The target, cytochrome c from Gammaproteobacteria, had the sequence: MKLKTILNPGWVVALGLAVSAFAGSAQAADPRAGAKFYNMHCASCHGTRGKPRMPGVPDFSRGEALFRADSDLIRSIESGQGVMPAFRGLLSTYEMLDVIAYLRTLR

The starting design, a 79-residue minibinder, had the sequence: SIAEGIEALGDTKKLIIALKGFIAHLRRYIKRNPGSAEMLNRLIEELKERLKNAKKKKVALEEWLEDPTGDLEAIIASP

Computed backbone of the complex, before any changes:
């Protein structure tokens, strides 16, 4: 009398392994997204490669202002200064961090 | 894709708001600093041209999202 084995524990293990393939962590800042936001919002004055188009604008291609902490740079972007407008309410803090990450690649 | 079109429309709407605000900011700055008017008025004219183009891009993206059969990358790449 032949009993057909209908239980296959191999299927349970295979399903468990497939579920773990999506365990990733979110990155805090994305310089590629930052380049997009920079070119859309900042390059009119700061230049497409960080070379200033106006007097009194820092030269990012030489690393000017980029020694400051991210929180200080965010405050400057949020509130503006002089000819630089405030970006609070226009760019999120995450978008500002993306821009800062991009700027740090320009050295 | 539809997700890329939605993102591009959102970015373009933000840019329109930002350009209008920047122009207004510069006009206020010129009132306080009239010696800067010639340089900053040239910048304002560049920003007005960008604003005109962004409004056209917004319409093109809205139309593409209604019938997404056209070339989305061409719309995104337009000035």

The site combined helical target residues, including K36, M40, H41, S44, C45 and E95, with loops at R53 to P55 and G82 to L91. The binder's first helix reached K36, M40, E95 and the longer loop, while its second lay along R53 to P55 and touched M40, S44 and V83. All structures and effects on binding were predicted by computer, and none was measured.

The first design carried K14R, in the binder's first helix. Judged against the starting design, its predicted hold on the target was firmer. Lysine had formed a salt bridge with target E95. Arginine kept it and added a hydrogen bond to the target's L90 backbone, probably because its broad guanidinium group could serve both partners. K14R was carried forward.

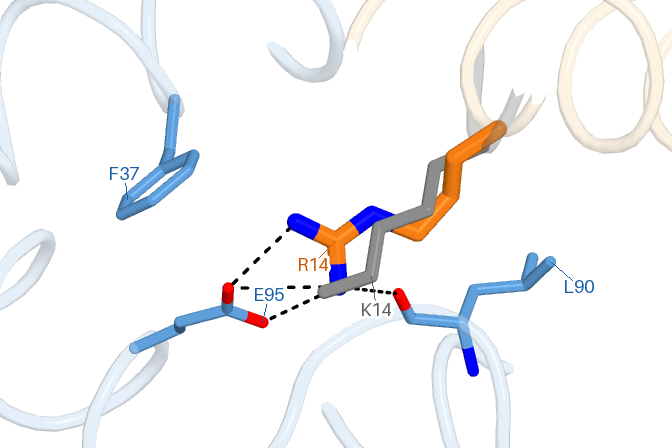
K14R near target F37, L90 and E95, with the old side chain in gray, the new one in orange and target residues in blue. The close-ups each come from a single predicted structure, whose polar contacts are dashed; only those that persist from model to model count as bonds in the text.

With D11E, a turn earlier, recognition of the target was predicted to deteriorate. Glutamate preserved aspartate's salt bridge to target K36, and binder I17 gained contact with target L90, so the contacts did not explain the decline. The longer side chain may have fitted less comfortably. D11 stayed.

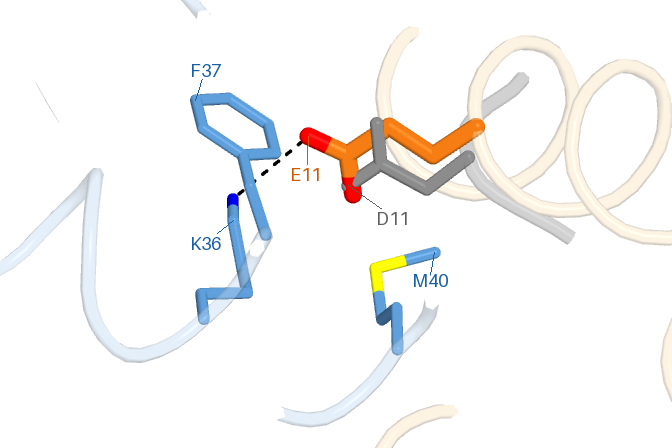
D11E beside target K36, F37 and M40.

For A18G, in the first helix, predicted affinity rose. Alanine had rested against target L90, which glycine only grazed, but binder R14 and I17 now leaned on that leucine. Removing the methyl group may have let the helix settle more snugly. A18G was kept.

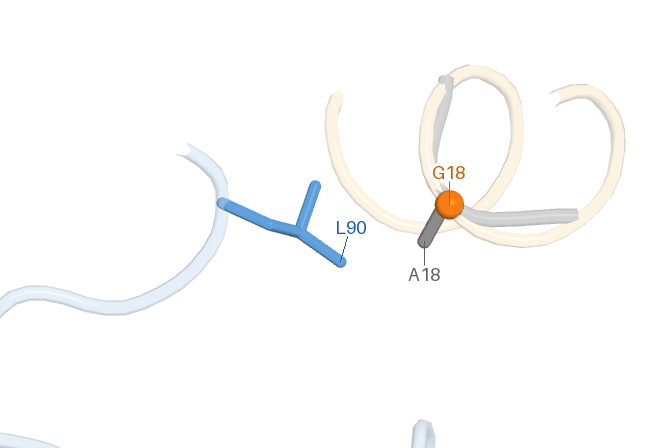
A18G beside target L90, with the old binder laid onto the new pose.

Next came G21R, whose modelled hold was about as firm as that of the best design so far. Glycine had made no lasting contact from this first-helix position. Arginine hydrogen-bonded to the target backbone at A86 and R88, perhaps gaining only enough to pay for immobilizing a flexible side chain. It was not adopted.

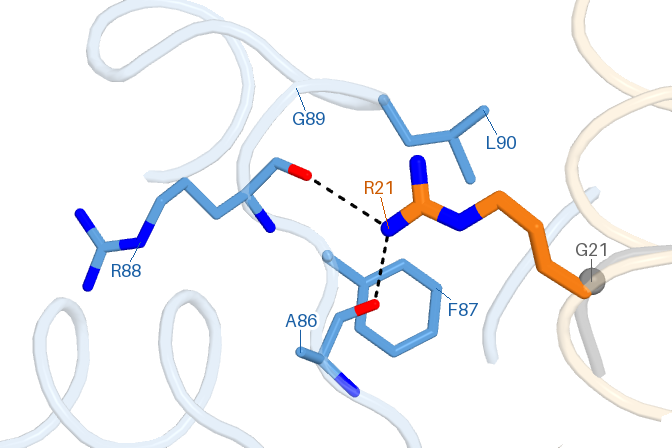
G21R alongside target A86 to L90.

With R50W, in the second helix, recognition was expected to deteriorate sharply. Arginine had hydrogen-bonded to target S44 and the M40 backbone, whereas tryptophan merely lay against S44. This spot appeared to suit a slender hydrogen-bond donor better than a bulky ring, and the mutation was rejected.

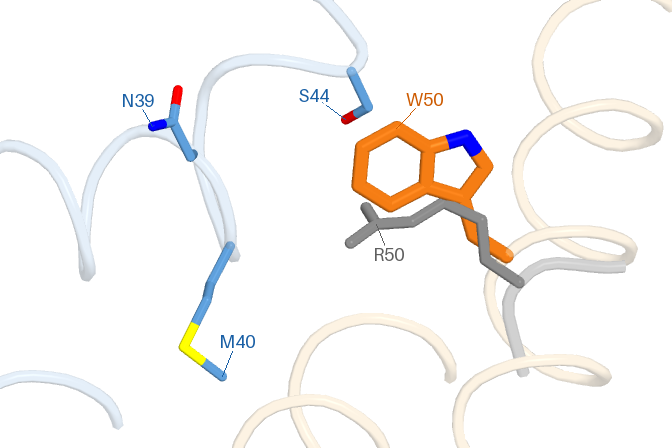
R50W near target N39, M40 and S44.

For E7D, R14L and E46Q together, predicted affinity fell steeply. The original residues had formed salt bridges with target K36, E95 and R53, respectively. Shortening one side chain and neutralizing the others plausibly disrupted that pairing, but the binder could not be placed reliably, and no single mutation could be blamed. All were discarded.

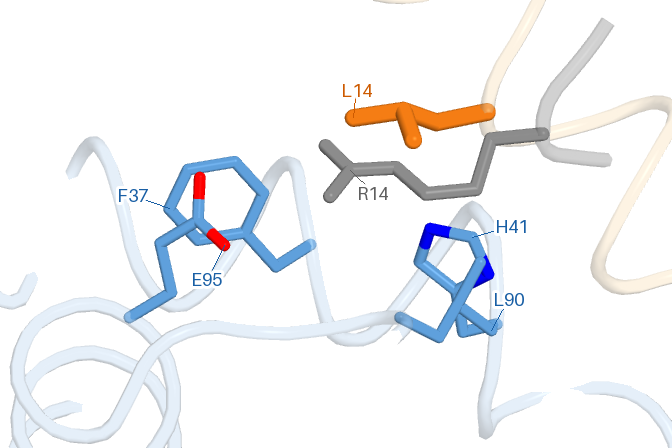
R14L near target F37, H41, L90 and E95.

Beside the best design so far, the L15E variant had a looser predicted hold. Like leucine, glutamate reached from the first helix to target M40, and binder R50 gained a hydrogen bond to the target's N39 backbone. Placing a charge against a nonpolar methionine probably cost more than that bond returned. L15 remained.

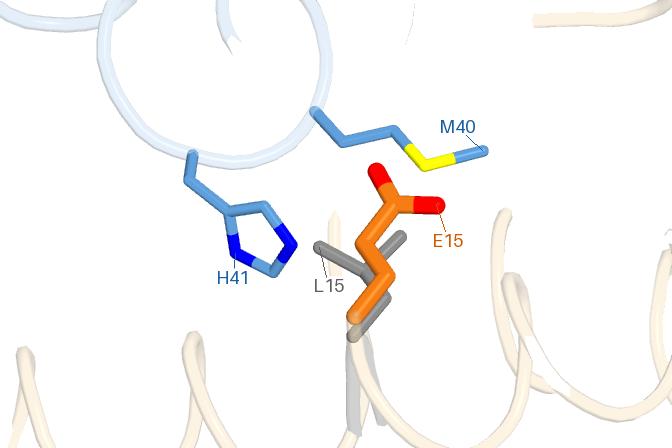
L15E beside target M40 and H41.

With L26F, in the first helix, recognition was predicted to become much poorer. Leucine had only brushed target V83, while phenylalanine pressed against V83 and P85. Binder F22 traded target C45 for F87 and L90, binder I17 lost target L90, and binder H25 lost its hydrogen bond to target G82. The ring seemed to displace well-seated neighbours, and it was not kept.

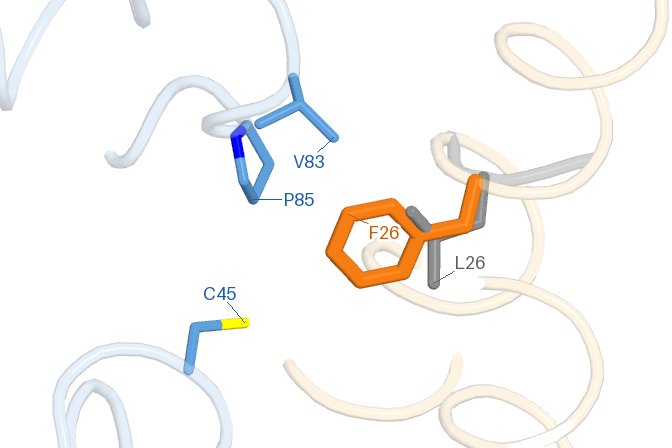
L26F near target C45, V83 and P85.

For the combination of G10Y, G21R and R50K, predicted affinity increased. Y10, like the glycine before it, found no stable partner, and R21 only skimmed target R88 to L90. K50 retained the hydrogen bond to the target's M40 backbone but not that to S44. Binder L15 gained contact with target H41 and binder L43 with target C45, while R14 lost its nonpolar contact with target L90. The helices may have seated better, but no mutation could be credited individually. All three were carried forward.

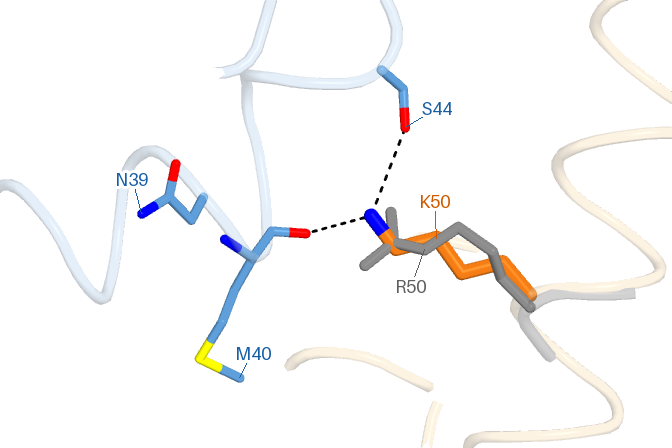
R50K near target N39, M40 and S44.

The L40K variant's computed hold was far looser than that of the new best design so far. Leucine, in the second helix, had nestled against target V83. With lysine, no dependable binding arrangement emerged, possibly because a charge was poorly tolerated in this nonpolar patch. L40 stayed.

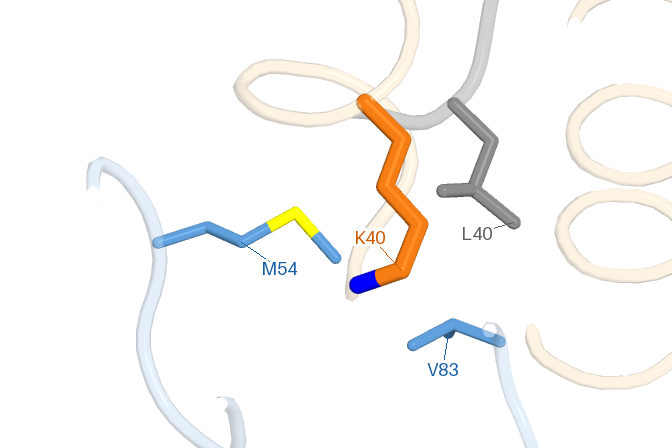
L40K near target M54 and V83.

With L26Y, recognition was expected to suffer greatly. Tyrosine, like phenylalanine, turned leucine's glancing contact with target V83 into fuller contact with V83 and P85. Binder F22 again moved from target C45 to F87 and L90, and binder I17 and H25 lost target L90 and M84, respectively. The shared pattern implicated ring bulk more than the hydroxyl group. L26 was retained.

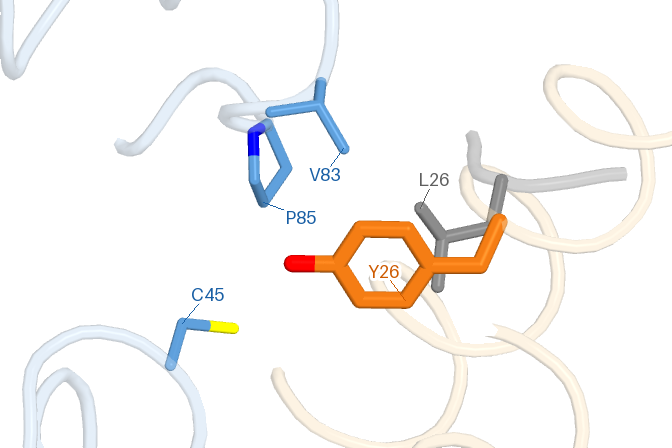
L26Y near target C45, V83 and P85.

For Y29M, M39F and L43Y together, predicted affinity dropped heavily. M29 in the first helix still met target G82 and V83, and F39 in the second still met target M54 and P55. Y43 exchanged leucine's contact with target C45 for M54 and a hydrogen bond to the R53 backbone. Binder H25 lost its hydrogen bond to target V83 and its contact with M84, and binder L40 left target V83. The combination apparently unsettled the grip on this loop and was set aside.

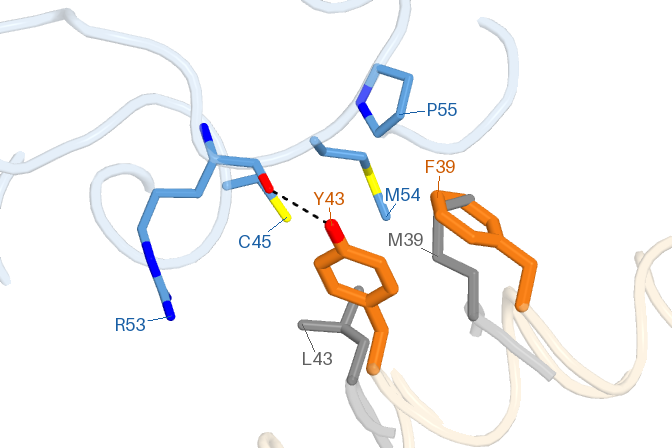
L43Y and M39F near target C45, R53, M54 and P55.

Compared with the best design so far, the R14M variant held the target more loosely in the prediction. Methionine lay against target L90 but supplied neither arginine's backbone hydrogen bond there nor its salt bridge to E95. Nonpolar contact seemed an incomplete substitute, and R14 remained.

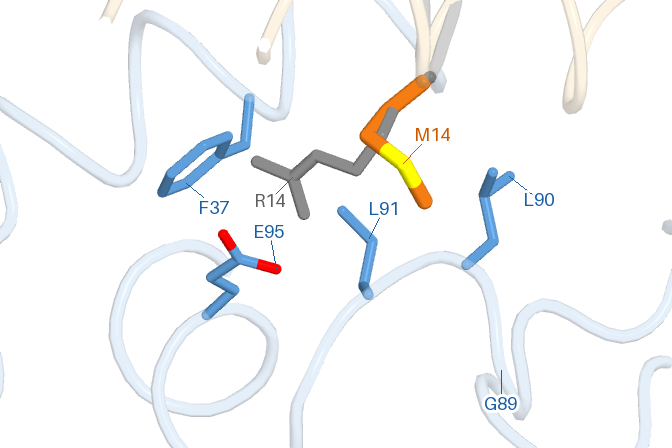
R14M near target F37, G89, L90, L91 and E95.

With D11S, recognition was predicted to worsen markedly. Serine still touched target M40 but lost the salt bridge to K36, and new contacts from binder R14, H25 and L26 did not compensate. Together with D11E, this suggested that both charge and length mattered. D11 was kept.

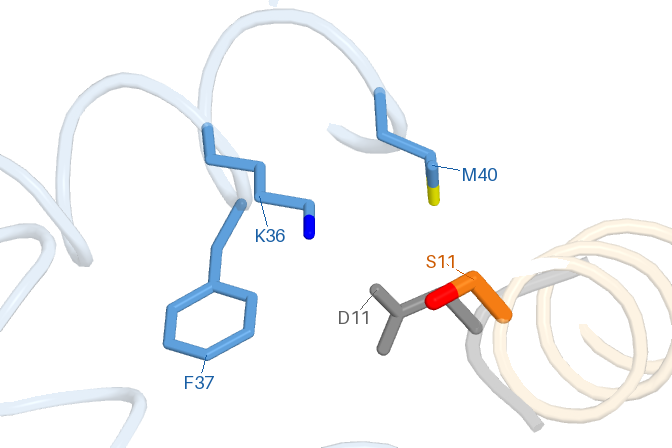
D11S beside target K36, F37 and M40.

For R21L, predicted affinity was essentially level. Arginine's faint contact with target R88 to L90 gave way to no persistent contact at all. As with G21R alone, the side chain here appeared to matter little, and R21 stayed.

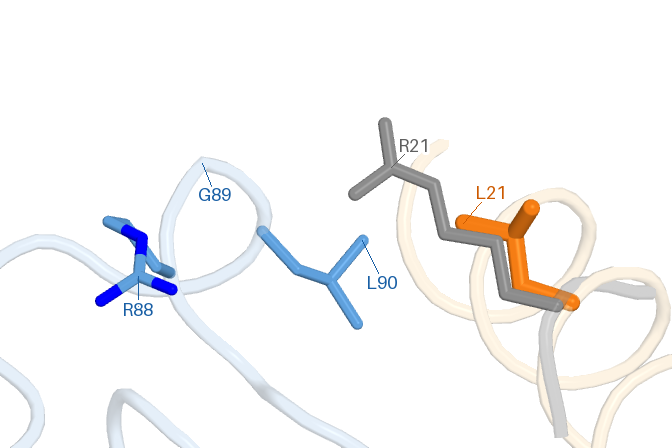
R21L near target R88, G89 and L90.

Set against the best design so far, the R14Y variant's modelled hold was much looser. Tyrosine only grazed target H41, G89 and L90, losing the E95 salt bridge and the L90 hydrogen bond. Its rigid ring probably also fitted less well than flexible methionine. It was rejected.

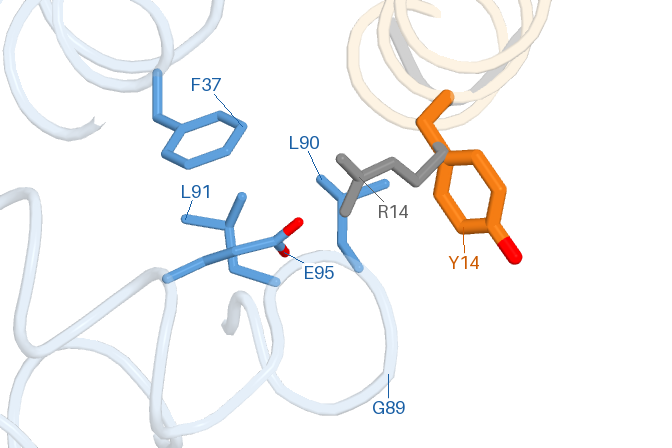
R14Y near target F37, G89, L90, L91 and E95.

The best design overall carried G10Y, K14R, A18G, G21R and R50K. It was predicted to bind far better than the start, with a confidently modelled interface, and its sequence was: SIAEGIEALYDTKRLIIGLKRFIAHLRRYIKRNPGSAEMLNRLIEELKEKLKNAKKKKVALEEWLEDPTGDLEAIIASP

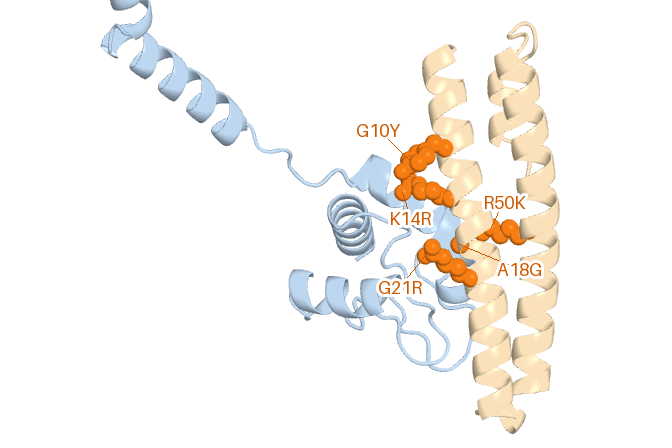
The final complex, with the target pale blue, the binder pale orange and side chains that differ from the start as orange spheres.

The predictions favored a binder with well-placed polar side chains around a close-fitting, largely nonpolar centre. Aspartate suited position 11, opposite target K36, and arginine suited position 14, spanning target E95 and the L90 backbone. Position 50 appeared to need a long, flexible donor for the target's M40 backbone. Binder E7 and E46 paired with target K36 and R53, although neither was tested alone.

In the centre, the predictions favored leucine at 15 against target M40 and H41, leucine at 40 against target V83, and glycine at 18 beside target L90. They also favored preserving the contacts of binder I17, F22, H25, Y29, M39 and L43, especially the hydrogen bonds from H25 to the target backbone at G82 and V83. Position 21 was tolerant. The changes to avoid were charges at 15 or 40, aromatic rings at 14, 26 or 50, and loss of charge at 11 or 14.